Antibody substitutions against a Bet v I/Major latex protein domain

An aspartate flanked by glycines sits in a loop of the target, a Bet v I/Major latex protein domain-containing protein from Liliopsida. The binding site also includes aromatic and aliphatic side chains and an alanine-rich helix bearing a glutamate.

The target sequence is: MKGTLCHELEVGLPAGELWEVYGTLRLAQLVVELVPHVLQKVDIVEGDGGVGTVLHLTFPAGDGPQYYKEKYVKVDDENRVKEATVVEGGYLEIGFLSFLVRLEIIDKEEGVSSIIRSTIEYEVDEEHAGNASIVNTAAVAAIAEAVSGHLMKEKNSASN

The starting antibody Fv is: VH: QVQLVQSGAEVKKPGSSVKVSCKASGGIFSTDENSWVRQAPGQGLEYLGWIVPHNSETKYNEKFKGRVTITADKSTSTAYMELSSLRSEDTAVYYCARGTIGIFGQYWALEYWGQGTMVTVSS VL: DVVMTQSPLSLPVTLGQPASISCRSSQSLKDVWGVNNLYWFQQRPGQSPRRLIYKGSNRASGVPDRFSGSGSGTDFTLKISRVEAEDVGVYYCMQALQDPPTFGQGTKLEIK

The two are predicted to dock like this:
Amino acid sequence: MKGTLCHELEVGLPAGELWEVYGTLRLAQLVVELVPHVLQKVDIVEGDGGVGTVLHLTFPAGDGPQYYKEKYVKVDDENRVKEATVVEGGYLEIGFLSFLVRLEIIDKEEGVSSIIRSTIEYEVDEEHAGNASIVNTAAVAAIAEAVSGHLMKEKNSASN
Amino acid sequence: QVQLVQSGAEVKKPGSSVKVSCKASGGIFSTDENSWVRQAPGQGLEYLGWIVPHNSETKYNEKFKGRVTITADKSTSTAYMELSSLRSEDTAVYYCARGTIGIFGQYWALEYWGQGTMVTVSS
Amino acid sequence: DVVMTQSPLSLPVTLGQPASISCRSSQSLKDVWGVNNLYWFQQRPGQSPRRLIYKGSNRASGVPDRFSGSGSGTDFTLKISRVEAEDVGVYYCMQALQDPPTFGQGTKLEIK
């Protein structure tokens, strides 16, 4: 059973400024700082932020998995697209065959405003098809709001 | 600390509708679950439905299907519940409540509650 | 919908004595992570409900340790080790595994 979920957030920031965060390892660092209820810790297992980079993501203590590892399978600076897939732990422990997040920064008004698009694509084996119900966009939405808010605040402080 | 403040009591006639507001302060309004629960005089608690504001995803108790509409305004951190085609048995205190959704589908239900809004339906 | 059944529905208790409330669900409340999605709420007279126990056995912040939750799957219990005057009210269990969340009928605790 395959599924797709998507979240979009329109922000008053140029796409290049957002991509400097989303397209690099700075995203993971900011998520830990700004949204620690989503991501407690990130460690680089392999790579420097390009394709083939593997991250070990540690989640807050509580119900659910303690960690998973993800691998960057696409980092396209020209089109501002990054894709990461879970390669160990997390969703793979409960019957998911694949779990991929695509992060896109899309120009809306060039140099002025952009859209942060976060897409989740997954496949669950048929025996565990009911587990698809745990997939949601809350984390990617919280990240988009926190990162955009942080960058807006930095921009306003610099102009004042 | 999250605080939920609801709109005031209302007296309504049968067949009309009511819209109750719930303004939140603190926490992350857009990604939390905003729920509505009611309690008729001398009765138990009954779940109406919920909304997650960031994607406007909603779910309704089928018992109220077609009569309840739950919405949210992210700019004011306010959730709304509208109940239409009111009947005398809809007389109740209506509560908003807030829970947290985790990235792996975990749900921590109804951690914070509003003060309640009395809705009286009488001719 | 998941049916939640509480017993007893009325519970007169002598001050300082233990109290116990049972809650049974029509299906297992364990999620994919093995966690019980069962909650207990207290409603004192004239007040909004207050969460006492979340996820079967975890005490909410500010809840006295005389309150405890136990059980798993379909059978759950709320215990008060020593009832105090402030414990008067109605207690509800609730499941939050399946939409919509559903409550038990309530148990009215009174001091006799």
């Amino acid at each position: 059973m395959k599924g797709t979920l998507c979240h979009e957030l329109e922000v008053g920031l140029p796409a290049g400024e957002l991509w400097e965060v989303y397209g690099t390892l700075r995203l993971a660092q900011l998520v830990v700082e700004l949204v620690p209820h989503v991501l407690q810790k990130v460690d680089i297992v392999e790579g420097d932020g390009g394709v083939g980079t593997v991250l070990h993501l540690t989640f807050p203590a509580g119900d659910g998995p303690q960690y998973y590892k993800e691998k960057y399978v696409k980092v396209d600076d020209e089109n501002r697209v990054k894709e990461a897939t879970v390669v160990e732990g997390g969703y793979l422990e409960i019957g998911f065959l694949s779990f991929l997040v695509r992060l896109e920064i899309i120009d809306k008004e060039e140099g002025v405003s952009s859209i942060i698009r976060s897409t989740i694509e997954y496949e669950v084996d048929e025996e565990h098809a009911g587990n698809a119900s745990i997939v949601n966009t809350a984390a990617v939405a919280a990240i988009a709001e926190a990162v955009s808010g942080h960058l807006m605040k930095e921009k306003n402080s610099a102009s004042n | 600390q999250v605080q939920l403040v609801q709109s005031g009591a209302e007296v309504k006639k049968p067949g009309s509708s009511v819209k109750v507001s719930c303004k939140a302060s603190g926490g992350i309004f857009s990604t939390d679950e905003n729920s509505w629960v009611r309690q008729a005089p001398g009765q138990g608690l009954e779940y109406l439905g919920w909304i997650v504001p960031h994607n406007s995803e909603t779910k309704y108790n089928e018992k109220f299907k077609g009569r309840v509409t739950i919405t949210a305004d992210k700019s004011t951190s306010t959730a709304y519940m509208e109940l239409s085609s009111l009947r005398s048995e809809d007389t109740a205190v209506y509560y908003c409540a807030r829970g947290t959704i985790g990235i792996f589908g975990q749900y921590w239900a109804l951690e914070y509650w509003g003060q309640g809004t009395m809705v009286t339906v009488s001719s | 919908d998941v049916v939640m059944t509480q017993s007893p529905l009325s519970l007169p208790v002598t001050l300082g004595q233990p109290a116990s409330i049972s809650c049974r669900s029509s299906q297992s409340l364990k999620d994919v992570w093995g966690v019980n999605n069962l909650y207990w709420f207290q409603q004192r007279p004239g007040q909004s409900p207050r969460r006492l126990i979340y996820k079967g056995s975890n005490r909410a912040s500010g809840v006295p340790d005389r309150f405890s939750g136990s059980g798993s799957g379909t059978d759950f219990t709320l215990k008060i080790s020593r009832v105090e005057a402030e414990d008067v009210g109605v207690y509800y269990c609730m499941q939050a595994l399946q939409d919509p969340p559903t409550f038990g009928q309530g148990t009215k605790l009174e001091i006799k």

All structures and outcomes here come from computational prediction, and none has been confirmed by experiment. Residues are numbered sequentially along each chain, not by an antibody convention. Each variant is made from, and compared with, the parent sequence, meaning the best design so far.

What happens with heavy-chain S30->K and light-chain V32->T? Predicted binding is essentially unchanged, and the parent sequence stays. The lysine replaces serine's hydrogen bond to target E145 with a salt bridge, while the more polar threonine only grazes target I94, which valine rests against. Heavy-chain H54 also loses contacts, so gains and losses may cancel.

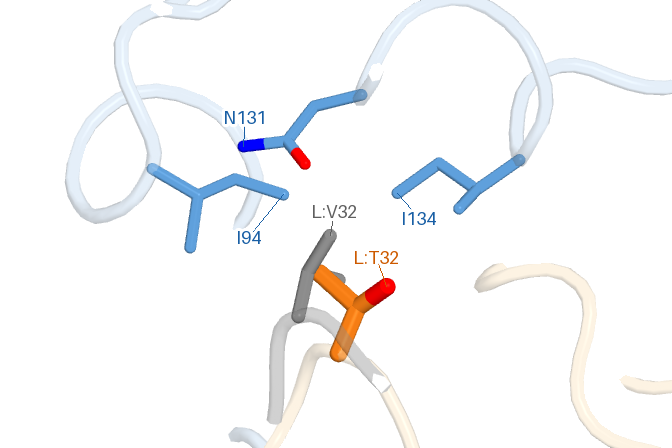
Light-chain V32->T is shown near target I94, N131 and I134, with the old side chain gray, the new one orange and target residues blue. The close-ups each come from a single predicted structure, whose polar contacts are dashed; some don't hold up in repeat predictions, and the text doesn't count them.

How do heavy-chain N55->T and F104->W fare? Predicted affinity decreases, so neither is kept. Position 55 gives up a faint contact with target T137. In CDR-H3, tryptophan retains phenylalanine's contacts with target F59, P65, Y68 and Y91 and adds D63 and G64. The contacts do not explain the decline, but they show that touching more residues need not mean a better fit.

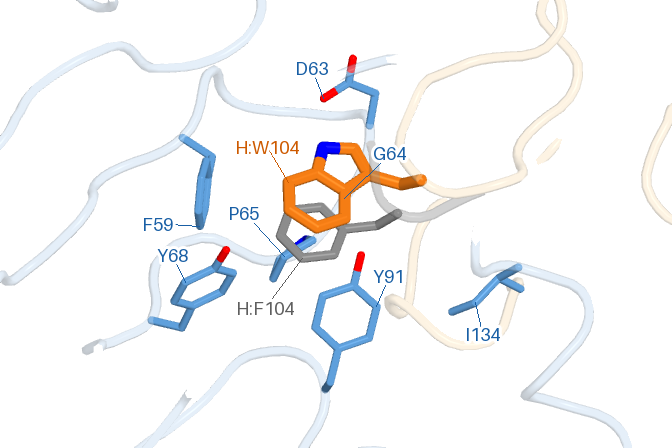
Heavy-chain F104->W is shown among target F59, D63, P65, Y68 and Y91.

What is the effect of heavy-chain I101->V with light-chain W33->F? Predicted affinity increases greatly, and this variant becomes the parent sequence. Valine lies against target A138 as isoleucine does, and phenylalanine in CDR-L1 meets the same target residues as tryptophan: G64, P65, I94 and I134. Elsewhere, target D63 trades light-chain V35 for heavy-chain F104, and light-chain K55 reaches target G62. The smaller side chains may let the loops settle better, though the contacts offer no clear account of so large a gain.

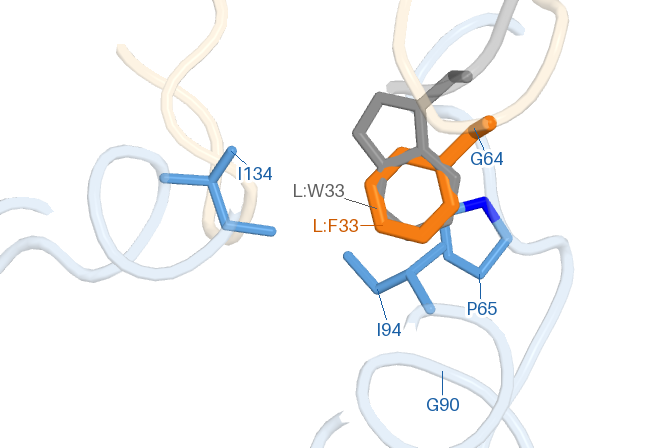
Light-chain W33->F is shown beside target G64, P65, I94 and I134.

Do heavy-chain H54->Y and I103->W help or hurt? They are expected to help, and both enter the parent sequence. In CDR-H2, histidine touches target A138 and A141. Tyrosine keeps these, reaches target H7, and hydrogen bonds to T137 and the backbone of A138.

At position 103, tryptophan holds on to target F59 and Y68, gives up A139, and extends to V38, L39 and L57. It also hydrogen bonds to target Y68, while its backbone bonds to D63 in place of Y91 and N136. A large ring plausibly fills this hydrophobic patch more fully, but either substitution could be responsible for the gain.

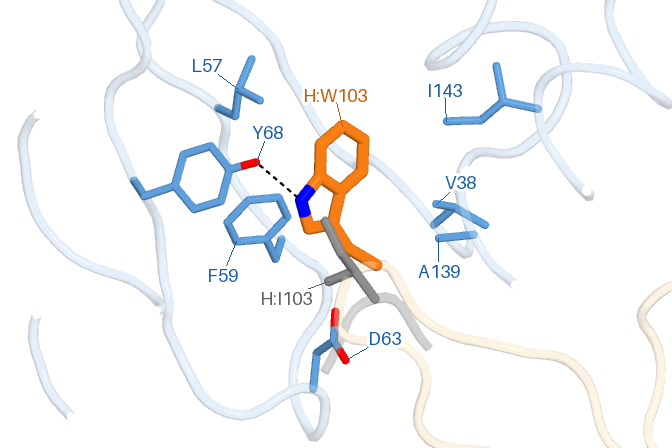
Heavy-chain I103->W is shown among target V38, L57, F59, Y68 and I143.

What follows from heavy-chain G102->Y and F104->M? The variant is a far poorer predicted binder and is set aside. Tyrosine adds bulk where glycine has no side chain, yet only brushes target H37 and V38. Methionine keeps target Y68 and Y91 but loses phenylalanine's contacts with F59, D63, P65 and G90. Between them, heavy-chain W103 loses target V38 and L39, suggesting that the loop as a whole is disturbed.

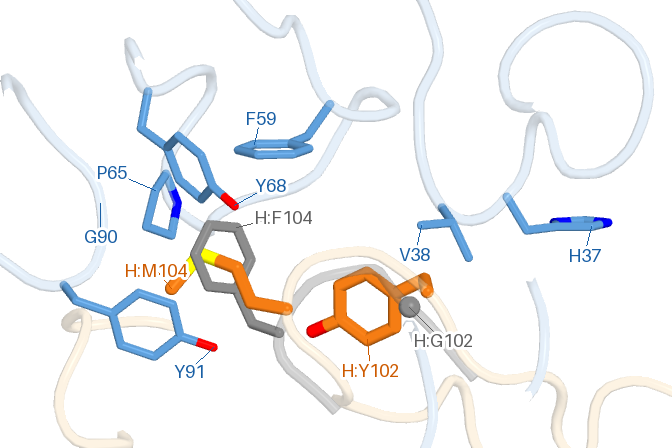
Heavy-chain G102->Y and F104->M are shown with target H37, V38, F59, Y68 and Y91.

How does the design respond to heavy-chain I28->M and S30->R? Predicted binding stays about level, so the parent sequence stands. In CDR-H1, methionine extends isoleucine's contact with target E145 to A142 and A146, and arginine forms a salt bridge with E145 where serine makes a hydrogen bond. Some contacts with target D63 and G64 disappear elsewhere. As with lysine, pairing charges here brings no evident gain, perhaps because water competes for them.

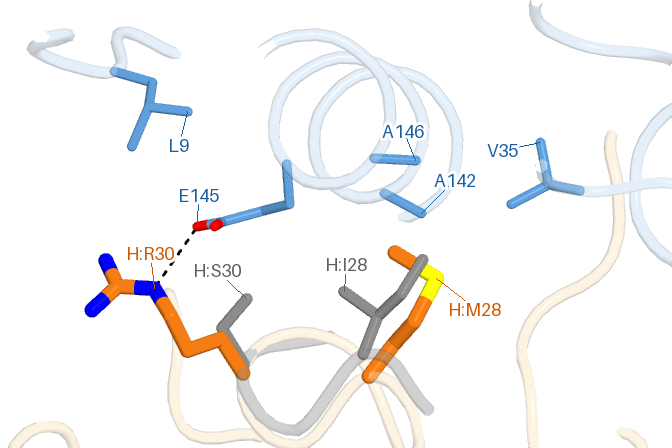
Heavy-chain I28->M and S30->R are shown beside target A142, E145 and A146.

What do heavy-chain N34->H and W108->Y do? Predicted binding is improved, and both are carried forward. Neither residue at position 34 contacts the target steadily. At 108, tryptophan lies along the target loop from P60 to D63, whereas tyrosine hydrogen bonds to the backbone of A61, G62 and D63 and to the D63 side chain. A hydroxyl seems well suited to a loop whose small residues leave the backbone accessible. Heavy-chain K74, in the framework, also gains a salt bridge to target E145, and an indirect contribution from position 34 remains possible.

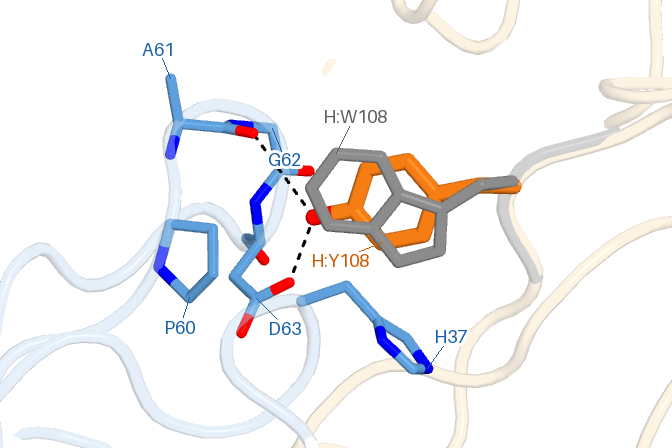
Heavy-chain W108->Y is shown with target H37, P60, A61, G62 and D63.

Where do heavy-chain Y54->R and F104->K lead? Predicted affinity decreases sharply, and both are discarded. Arginine keeps the hydrogen bond to target T137 and the contact with A141 but loses tyrosine's hold on H7 and A138. Lysine loses all of phenylalanine's packing and makes only a backbone hydrogen bond to target N136. A charged side chain is probably a poor match for the target's aromatic F59, Y68 and Y91.

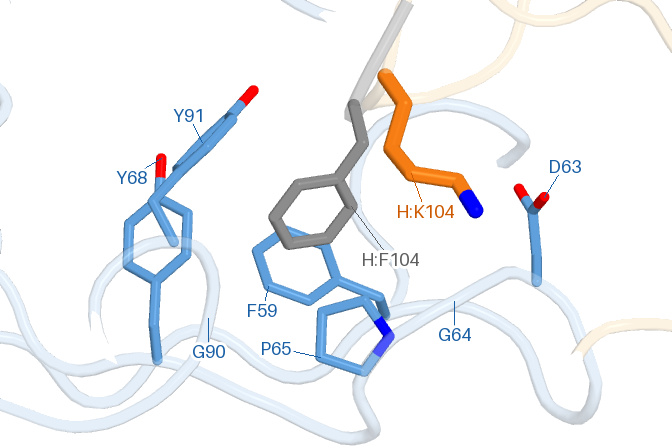
Heavy-chain F104->K is shown near target F59, P65, Y68 and Y91.

What comes of heavy-chain I28->L and Y108->R? By the model, the variant is about as likely to bind as the parent sequence, which is retained. Leucine stays against target A142 and swaps E145 for A146. Arginine exchanges tyrosine's hydrogen bonds for a salt bridge with target D63 and a bond to the H37 backbone. One set of polar contacts appears able to stand in for another here.

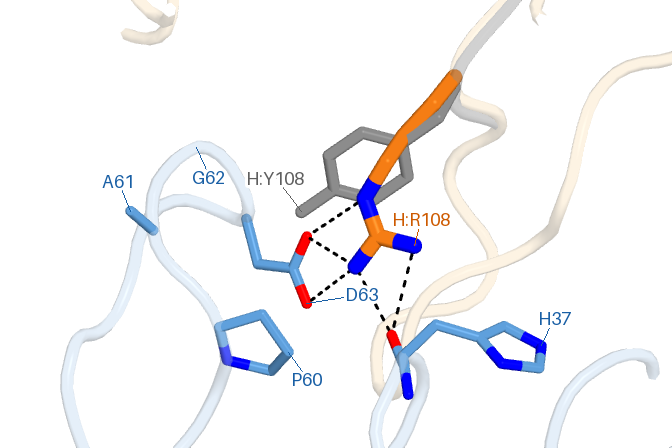
Heavy-chain Y108->R is shown beside target H37, A61, G62 and D63.

How do heavy-chain F104->I and Q106->L affect the design? Predicted binding is reduced, and neither is adopted. Isoleucine still meets target P65, Y68 and Y91 and gains backbone hydrogen bonds, but it lacks phenylalanine's reach to F59 and G90. Position 106 stays marginal, skimming target I134 before and D63 after. Hydrophobic character alone may not replace the flat ring at 104.

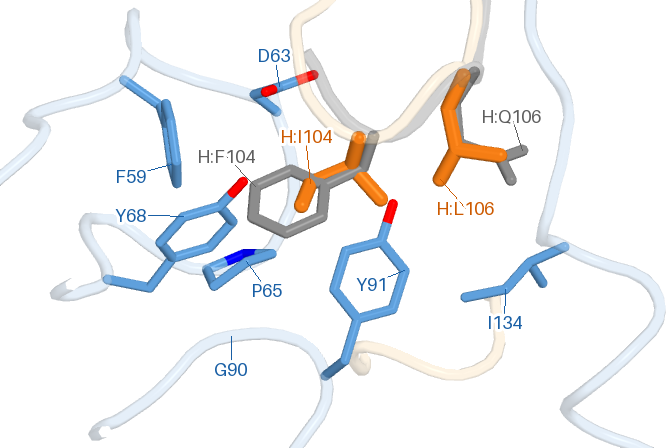
Heavy-chain F104->I and Q106->L are shown with target F59, D63, Y68, Y91 and I134.

What if heavy-chain F104->I is paired with G105->A? This pair is expected to hurt, so the parent sequence remains. Isoleucine reaches target F59 this time but still misses G90. Glycine's backbone hydrogen bond to target N136 gives way to alanine's bonds with D63, and heavy-chain W103 shifts from target L39 and L57 toward A139 and V140. The loop seems to be reseated, though the added methyl group cannot be singled out as the cause.

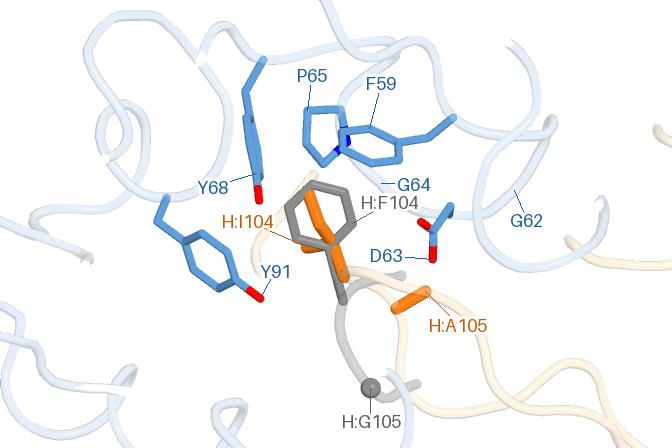
Heavy-chain F104->I and G105->A are shown among target F59, D63, P65, Y68 and Y91.

What results from heavy-chain W103->E and Y108->D? The variant is a poorer predicted binder and is dropped. Glutamate preserves the contacts with target F59 and Y68, including the hydrogen bond, but loses tryptophan's reach to V38, L39, L57 and I143. Aspartate makes no lasting contact where tyrosine bonds to the target loop. The likely costs are a charge in a hydrophobic patch and repulsion from target D63.

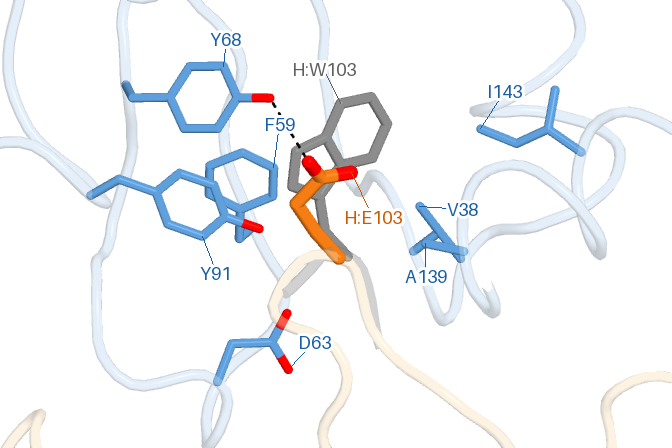
Heavy-chain W103->E is shown near target V38, F59, Y68, Y91 and I143.

How does heavy-chain Y54->R fare alongside light-chain V35->F? By the model, the variant is less likely to bind, and it is not kept. Phenylalanine settles against target D63, G64 and P65, a loop that valine only grazes. Arginine again loses target H7 and A138, and the salt bridge from heavy-chain K74 to target E145 disappears. These losses may outweigh the added light-chain packing.

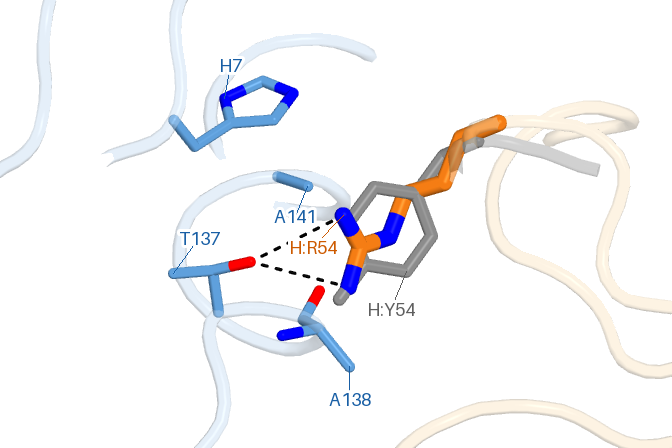
Heavy-chain Y54->R is shown beside target H7, T137, A138 and A141.

What is the outcome of heavy-chain S30->T and G102->K? Predicted affinity decreases, leaving the parent sequence in place. Threonine preserves serine's hydrogen bond to target E145, and lysine gains a salt bridge with target D63, which glycine scarcely reaches. However, heavy-chain F104 loses target D63, heavy-chain Y108 loses its bond to target G62, and heavy-chain K74 loses its salt bridge. As with tyrosine, a long side chain at 102 may unsettle its neighbors.

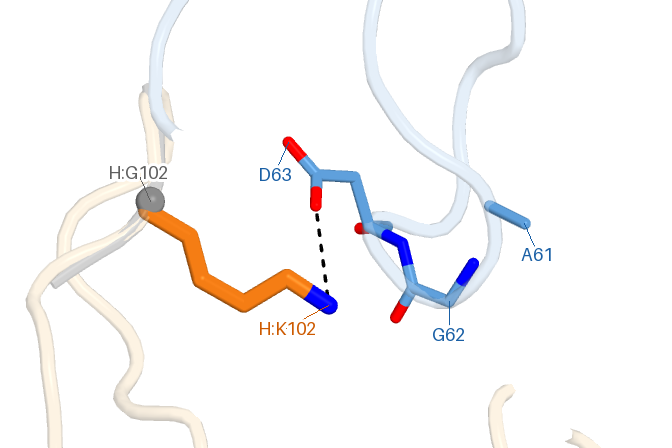
Heavy-chain G102->K is shown near target A61, G62 and D63.

The best design overall carries heavy-chain N34->H, H54->Y, I101->V, I103->W and W108->Y with light-chain W33->F. It is a far better predicted binder than the starting antibody, and its interface is modelled with confidence.

Its sequence is: VH: QVQLVQSGAEVKKPGSSVKVSCKASGGIFSTDEHSWVRQAPGQGLEYLGWIVPYNSETKYNEKFKGRVTITADKSTSTAYMELSSLRSEDTAVYYCARGTVGWFGQYYALEYWGQGTMVTVSS VL: DVVMTQSPLSLPVTLGQPASISCRSSQSLKDVFGVNNLYWFQQRPGQSPRRLIYKGSNRASGVPDRFSGSGSGTDFTLKISRVEAEDVGVYYCMQALQDPPTFGQGTKLEIK

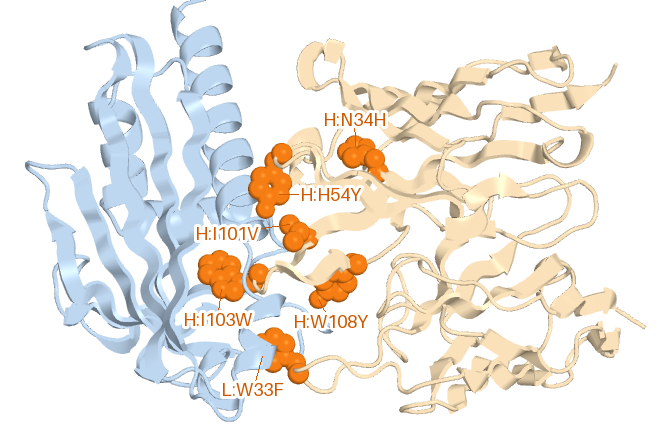
The whole final complex is shown with the target pale blue, the antibody pale orange and the side chains that differ from the start as orange spheres.

Because every variant pairs two substitutions, the preferences of single positions are inferences. The predictions favor an aromatic core in CDR-H3, with heavy-chain W103 against target V38, L39, L57, F59 and Y68, and heavy-chain F104 against target F59, P65, Y68 and Y91. Around it they favor tyrosine at heavy-chain 54, for packing and hydrogen bonds at target T137 and A138, and tyrosine or arginine at heavy-chain 108, for polar contacts with target D63. The smaller hydrophobic pair of heavy-chain V101 and light-chain F33 is preferred to isoleucine and tryptophan, while heavy-chain 28 and 30 tolerate several side chains near target E145.

The predictions disfavor variants that replace heavy-chain F104 or the nearby glycines at 102 and 105, put arginine at heavy-chain 54, or place acidic residues at heavy-chain 103 and 108. Overall, they favor preserving the aromatic packing and its surrounding hydrogen bonds over adding charged side chains to make salt bridges.